# Mutational analysis of a minibinder against a Roseovarius UrcA family protein

Target sequence: MAHHPPRRAVLGWLALAGLTGTATLAQDVEEPDPTDLVPRRFSPEEFATLDRNEIYMANLALRRGRTIRIDGCSAKASAEVIRTANADRAAGLQKLRRHCGG

Starting binder sequence: GIEYFKERLRRARRFIEKKSGFSKKEIRALEDLMFAFFFAISDLKREIAKNPDDEEERRALRKLKEALSDFVFLLEESEEAQQ

Here is the predicted structure of the unmutated complex.
């Protein structure tokens, strides 16, 4: 998983990154979808299933102004759990249990 | 279904292979598409939980997670290069 791919593998990765429709790749990001303003929700159980890369993307989403919520957590608590889990998964899950009732 | 994701992956690969570098706008577009992928992974996990015997959905999930792993690796590498 964590390896140093050659440039061609990196380009293959970027092709995967554009997976939903290449004809609109650059254009779709210029006009935010109103549904992007609705929080994307996880139950505490669902959040506990996220692997390292999924947690990284959740944290990046918060950094980019997208809202992610964990049921039973306030918005601030959700963000703190996600930031903590990105640095240390076990610590983040401990925060989830302590502050969010899950 | 599955053919939808396969076709999008194939098109995206072809598009990216035609480019040697990416602008800030293109990088943001890639991030936004990968956010959709990340959220689709969440939705697919829920669908699989309802019908755990659907091997095609489980295979699609593994492929999406592999793509996400490669994306995260690229972003981390890009962040290190900017330091």
């Amino acid at each position: 998983m964590a390896h140093h791919p050659p440039r061609r593998a990196v380009l293959g990765w970027l092709a995967l990154a554009g997976l939903t429709g290449t004809a609109t790749l650059a254009q779709d990001v210029e006009e935010p979808d109103p549904t992007d303003l609705v929080p994307r929700r996880f139950s505490p159980e669902e959040f506990a299933t996220l692997d390292r890369n999924e947690i990284y993307m959740a944290n990046l989403a918060l950094r980019r102004g997208r809202t992610i919520r964990i049921d039973g957590c306030s918005a601030k608590a959700s963000a703190e759990v996600i930031r903590t889990a990105n640095a240390d998964r076990a610590a983040g899950l401990q925060k989830l249990r302590r502050h969010c009732g899950g | 279904g599955i053919e939808y994701f396969k076709e999008r992956l194939r098109r995206a690969r072809r598009f990216i292979e035609k480019k040697s570098g990416f602008s800030k706008k293109e990088i943001r577009a890639l991030e936004d598409l990968m956010f959709a992928f990340f959220f689709a992974i969440s939705d697919l996990k829920r669908e699989i939980a309802k019908n755990p015997d659907d091997e095609e959905e489980r295979r699609a999930l593994r492929k999406l997670k592999e793509a996400l792993s490669d994306f995260v690796f690229l972003l981390e590498e890009s962040e290190e290069a900017q330091q």

The target is a UrcA family protein from Roseovarius. The site centres on a helix that presents target Y56, M57, A58, L60 and A61, bordered by charged residues including target R40, E54, R64 and R66. The 83-residue binder has three helices and faces this surface mainly with the second and third.

All structures and binding effects here are model predictions, and experiments might show otherwise. Each variant is compared with the parent sequence, the best design up to that point. Residues belong to the binder unless labelled as the target's.

## 1. F to L at position 38

With F to L at position 38, binding is expected to decrease sharply relative to the parent sequence. F38, on helix 2, rests against target F42, E54, M57 and A58, whereas the variant cannot be placed reliably on the target. Leucine is also hydrophobic but probably cannot replace the broad face of the ring.

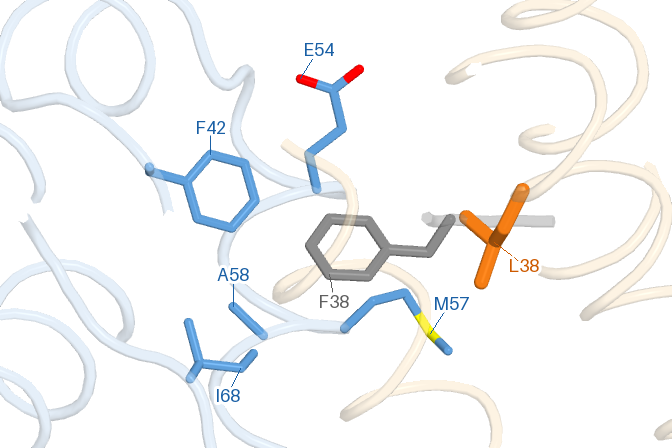
F to L at position 38, overlaid on the parent pose, with the old side chain gray, the new one orange, and target F42, E54, M57, A58 and I68 blue. Here and below, any dashes link polar atoms that lie close in one sampled model; the description keeps to bonds found in a majority of the models.

## 2. S to K at position 69

Set against the parent sequence, S to K at position 69 gives far inferior predicted binding. S69, on helix 3, hydrogen-bonds to target N53, and no dependable binding arrangement emerges with lysine. A long, charged side chain may fit poorly where the helices approach closely.

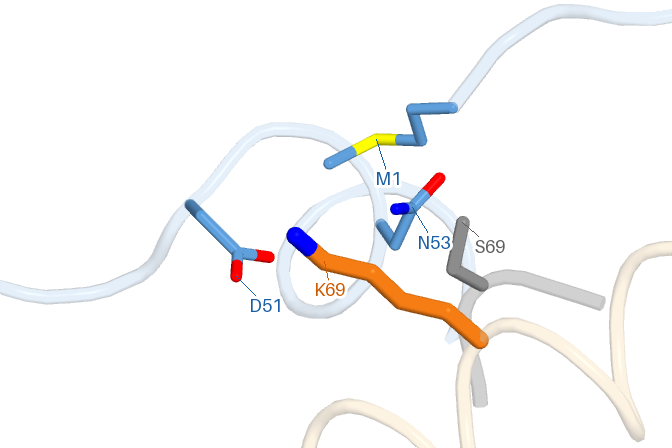
S to K at position 69, overlaid on the parent pose, with target M1, D51 and N53.

## 3. F to Y at position 5, A to E at position 36 and F to L at position 71

If F to Y at position 5, A to E at position 36 and F to L at position 71 are introduced, binding is predicted to improve greatly. Position 5 has no lasting target contact in either form. E36 gains a glancing contact with target W13, while L71 gives up the packing of F71 against that residue, and the binder shifts. These contacts do not explain the gain, and no single mutation can be credited. All three are carried forward.

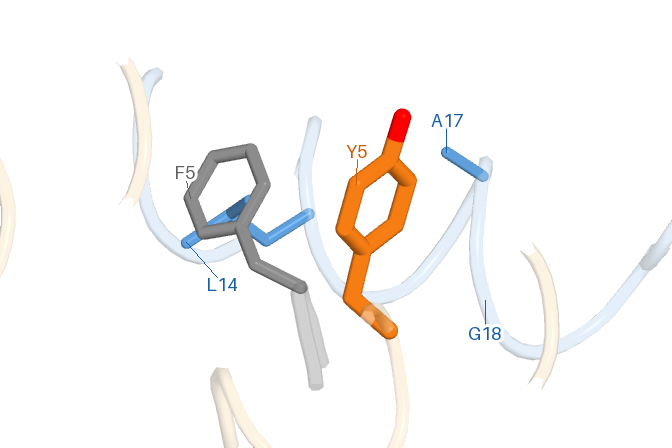
F to Y at position 5, with target L14, A17 and G18.

## 4. F to Y at position 38

Once F to Y at position 38 is made, binding is expected to fall far below that of the parent sequence. The ring keeps target E54 and M57 but exchanges target F42 and A58 for target V38 and P39. As the binder moves, D32 and F35 lose target R66, and F39 loses target R40. The added hydroxyl is plausibly hard to bury in this largely nonpolar patch.

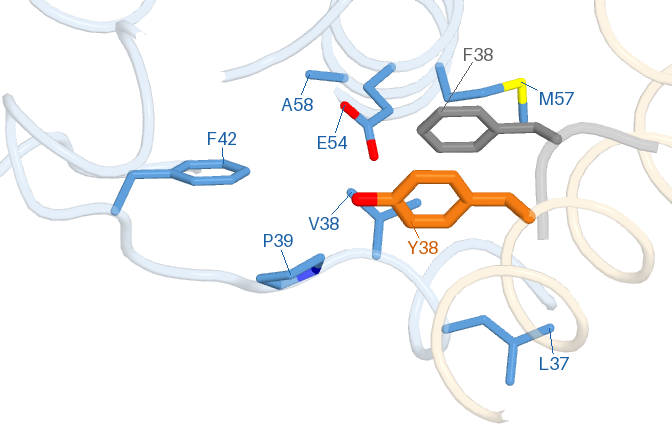
F to Y at position 38, with target V38, P39, F42, E54, M57 and A58.

## 5. M to V at position 34

Compared with the parent sequence, M to V at position 34 is markedly inferior in modelled binding. Both side chains lie against target M57, but the variant adopts a different pose. Valine branches next to the backbone and may crowd a spot that flexible methionine can adapt to.

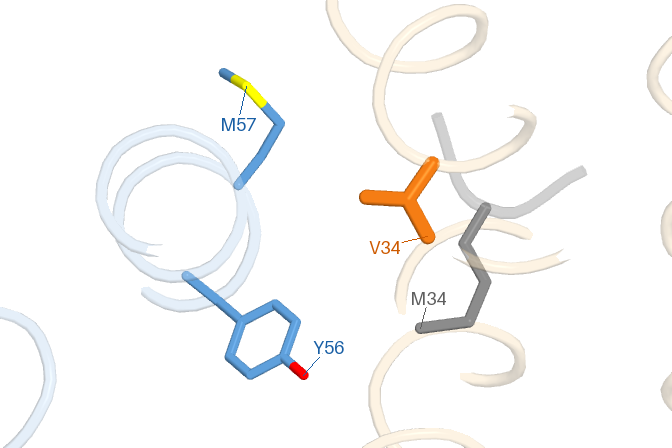
M to V at position 34, with target Y56 and M57.

## 6. M to G at position 34

If M to G at position 34 is introduced, predicted binding improves. Glycine only grazes target M57, but contacts form along helix 3: L68 with target E54, V72 with target M57, and a hydrogen bond from E79 to target Y56. Removing the side chain may let the helices settle against the target, which the rigid branch of valine might hinder. G34 joins the parent sequence.

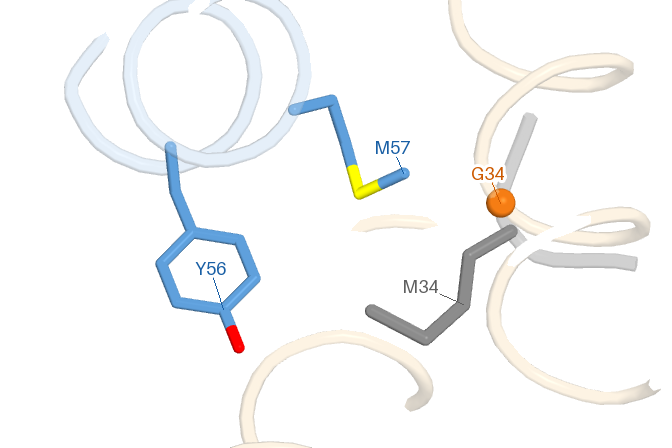
M to G at position 34, with target Y56 and M57.

## 7. E to I at position 76

With E to I at position 76, binding is expected to stay level with the parent sequence. Isoleucine preserves packing against target Y56 but forfeits the salt bridge to target R52. The pose shifts, and hydrogen bonds from R8 to the target G18 backbone and from E79 to target Y56 disappear. The salt bridge appears dispensable, but with no gain E76 is kept.

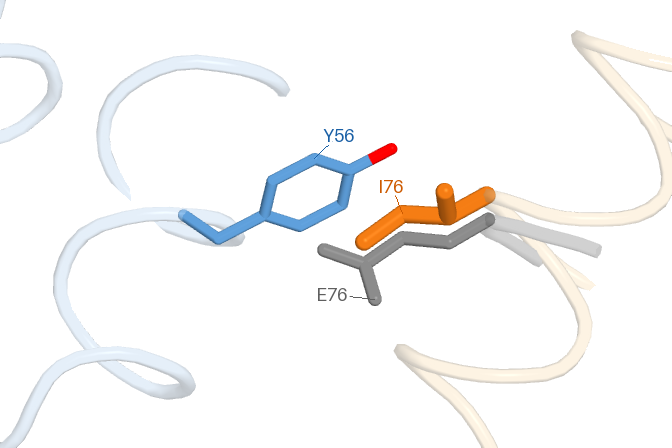
E to I at position 76, with target Y56.

## 8. F to W at position 37, D to E at position 43 and E to Q at position 56

The variant combining F to W at position 37, D to E at position 43 and E to Q at position 56 is comparable to the parent sequence in computed binding. Position 37 loses its packing against target W13, position 43 loses its salt bridge to target R40, and position 56 remains unengaged. D32 and F35 leave target R66, with D32 now meeting target P34 and R64, and F35 meeting target T35. Gains may offset losses, and none of the mutations is retained.

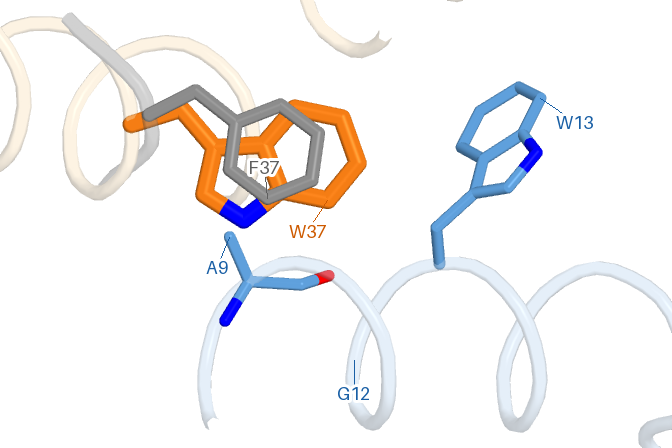
F to W at position 37, with target A9, G12 and W13.

## 9. F to S at position 38

Introducing F to S at position 38 is predicted to weaken binding. Of the surface that the ring covers, serine only brushes target M57, and the shifted binder loses the contacts of D32 and F35 with target R66. A small polar group probably leaves the patch unfilled. Together with leucine and tyrosine, this suggests a preference for a large, flat, wholly nonpolar side chain.

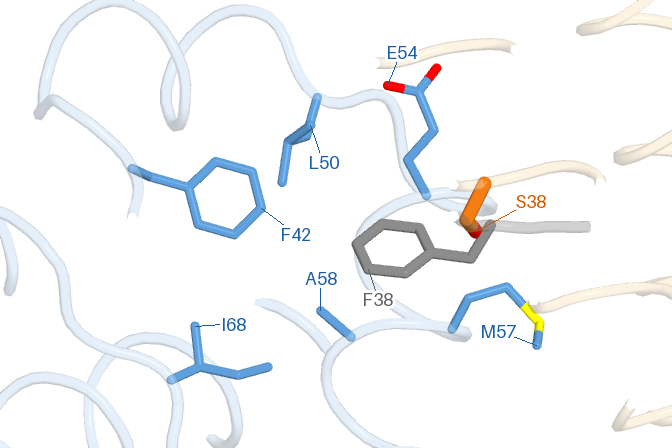
F to S at position 38, with target F42, E54, M57 and A58.

## 10. K to H at position 50

After K to H at position 50, expected binding remains level with the parent sequence. Neither side chain engages the target consistently from this end of helix 2, which may explain the tolerance, although the pose moves and R8 loses its hydrogen bond to target G18. K50 stays.

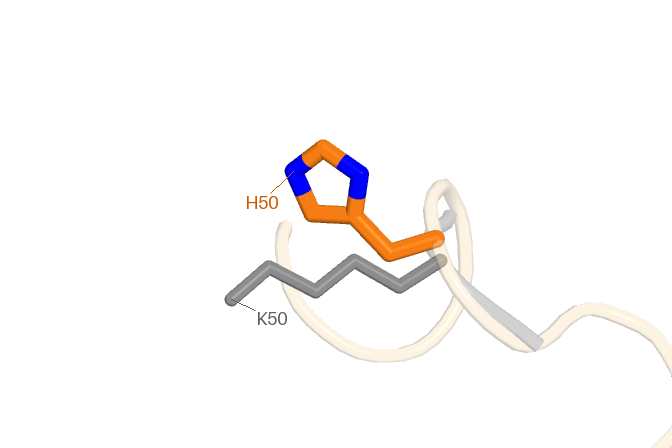
K to H at position 50, with no target residue near enough to draw.

## 11. L to M at position 33

Set against the parent sequence, L to M at position 33 gives essentially the same predicted binding. Methionine reaches target L19, where leucine has no stable partner, while the bond from R8 to target G18 is lost. The new contact lies outside the main site and seems to bring no net benefit, so L33 is kept.

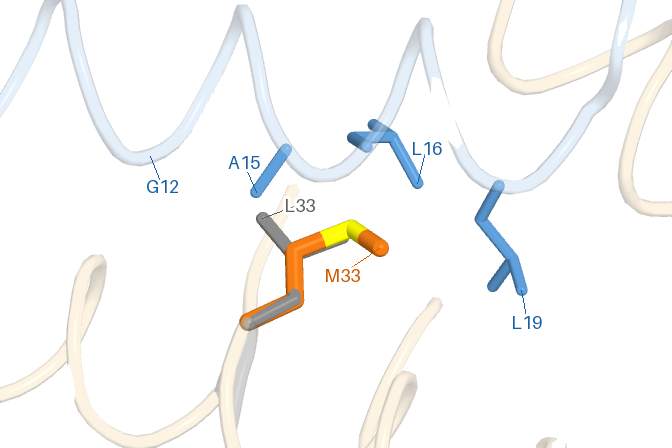
L to M at position 33, with target G12, A15, L16 and L19.

## 12. R to L at position 8

If R to L at position 8 is introduced, modelled binding improves. R8, on helix 1, hydrogen-bonds to the target G18 backbone and lies against target L19, whereas leucine makes no persistent target contact. The binder shifts and L75 comes to rest against target M57. The benefit is therefore probably indirect, perhaps from better seating on the main site. L8 is carried forward.

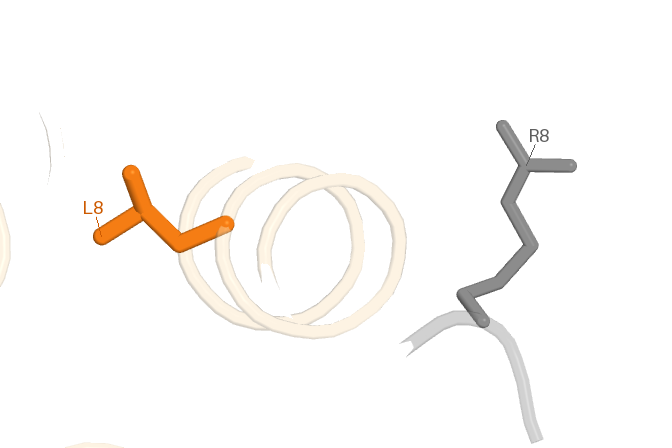
R to L at position 8, with no target residue near enough to draw.

## 13. K to Q at position 45

With K to Q at position 45, binding is expected to roughly match the parent sequence. K45 hydrogen-bonds to the backbone and side chain of target T49 and forms a salt bridge with target E54. Glutamine only skims target T49, and K65 loses its salt bridge to target D51. Such polar contacts may contribute little net energy because water competes for them. The parent sequence is unchanged.

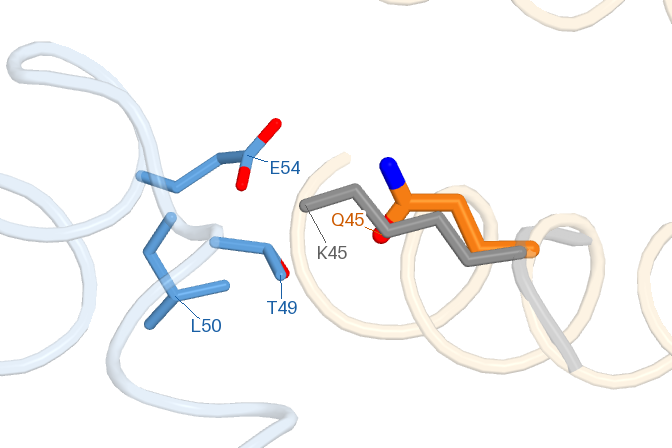
K to Q at position 45, with target T49, L50 and E54.

## 14. E to L at position 79

Compared with the parent sequence, E to L at position 79 is about equal in computed binding. A salt bridge to target R63 gives way to light contact with target Y56, L60 and R64 in a shifted pose. This peripheral position seems to accept either chemistry, and E79 remains.

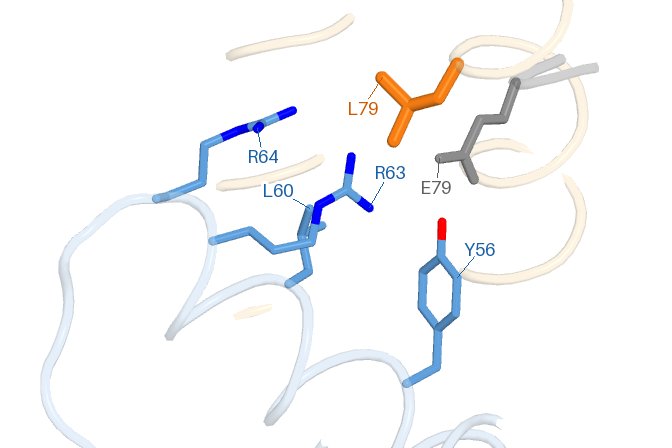
E to L at position 79, with target Y56, L60, R63 and R64.

## 15. D to R at position 43, R to Q at position 46 and E to W at position 76

If D to R at position 43, R to Q at position 46 and E to W at position 76 are introduced, predicted binding stays about the same. Their respective salt bridges to target R40, E46 and R52 vanish, as does the hydrogen bond from R46 to the target R41 backbone, and W76 scarcely reaches target Y56. Removing R46 may relieve repulsion from target R40, but the pose is different and the contacts do not explain the even result. The mutations are not adopted.

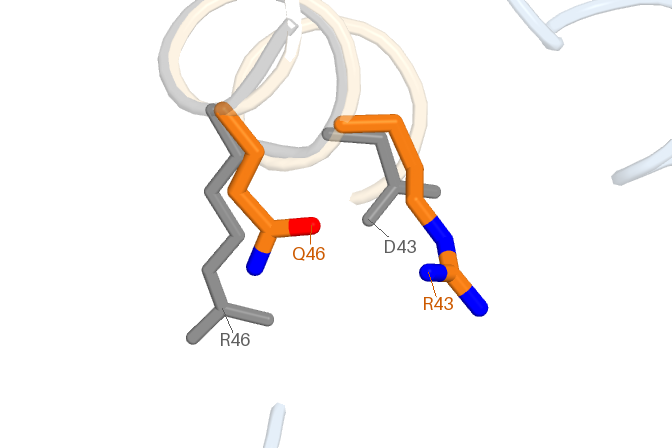
R to Q at position 46 and D to R at position 43, with no target residue near enough to draw.

## 16. Y to F at position 4, K to Y at position 45 and E to D at position 79

Once Y to F at position 4, K to Y at position 45 and E to D at position 79 are combined, binding is expected to drop steeply relative to the parent sequence. Beforehand, Y4 has no regular target contact, K45 engages target T49 and E54, and E79 pairs with target R63. The variant has no well-defined placement. Since glutamine is tolerated at position 45, the bulk of tyrosine is a likelier cause than the lost charge, but the three effects cannot be separated.

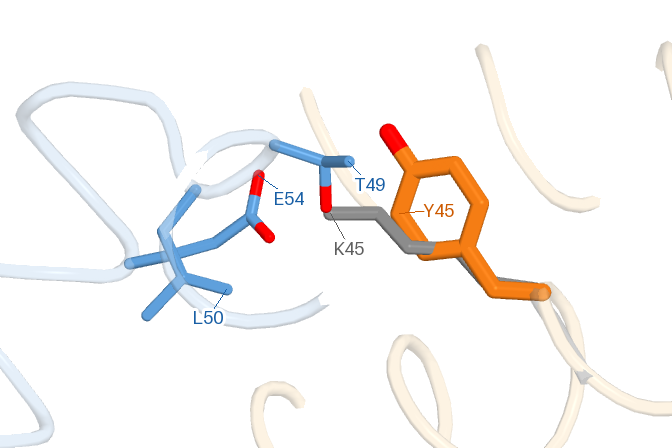
K to Y at position 45, overlaid on the parent pose, with target T49, L50 and E54.

## 17. S to N at position 69

Set against the parent sequence, S to N at position 69 shows no clear difference in predicted binding. Serine now has only marginal contact with target N53, while asparagine both packs against it and hydrogen-bonds to it. Compact, neutral polar residues appear to fit here where lysine does not. S69 is retained.

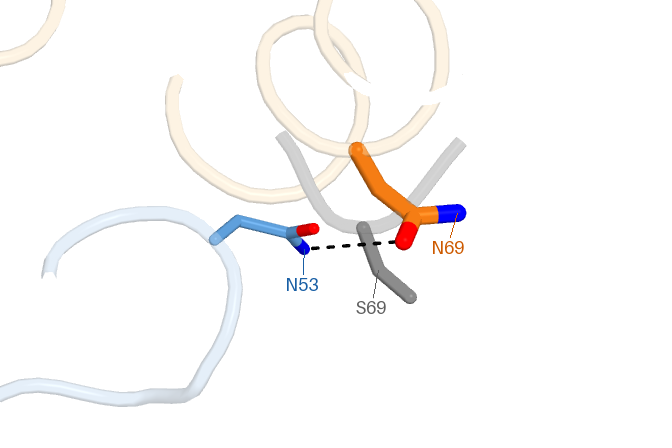
S to N at position 69, with target N53.

## Final design

The best design carries F to Y at position 5, R to L at position 8, M to G at position 34, A to E at position 36 and F to L at position 71. Its predicted binding is far better than that of the starting binder, and its interface is modelled with confidence.

Final binder sequence: GIEYYKELLRRARRFIEKKSGFSKKEIRALEDLGFEFFFAISDLKREIAKNPDDEEERRALRKLKEALSDLVFLLEESEEAQQ

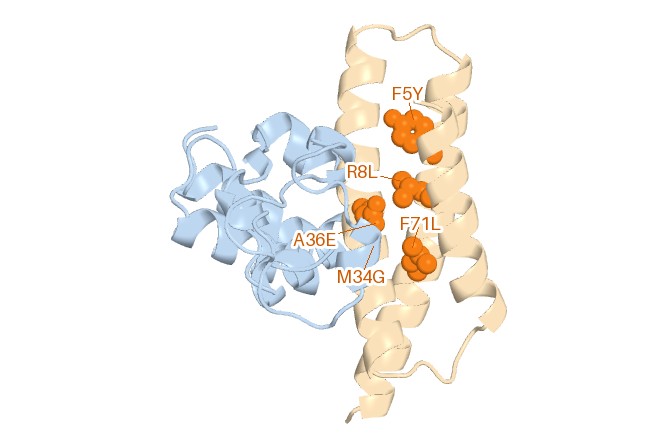
The final complex, with the target pale blue, the binder pale orange and side chains that differ from the start as orange spheres.

## What the target wants from a binder

The predictions favor a nonpolar core built around target M57. The clearest preference is phenylalanine at position 38, covering target F42, E54, M57 and A58. F35 extends the core toward target L60, A61 and R66, and F39 toward target R40 and I68, while L68, V72 and L75 line the target helix from N53 to M57. These supporting roles are inferred from contacts alone.

The models also favor glycine at position 34 and a compact, neutral polar residue at position 69, opposite target N53. Leucine is preferred to arginine at position 8, and Y5, E36 and L71 are favored as a group, although none of these four is a steady contact in the final interface.

Around the core, D43, K45, R46, E76 and E79 pair with opposite charges on the target, yet each is replaced in at least one variant at little predicted cost. The changes to avoid, according to the predictions, are leucine, tyrosine or serine at position 38, valine at position 34, lysine at position 69, and the combination of F4, Y45 and D79.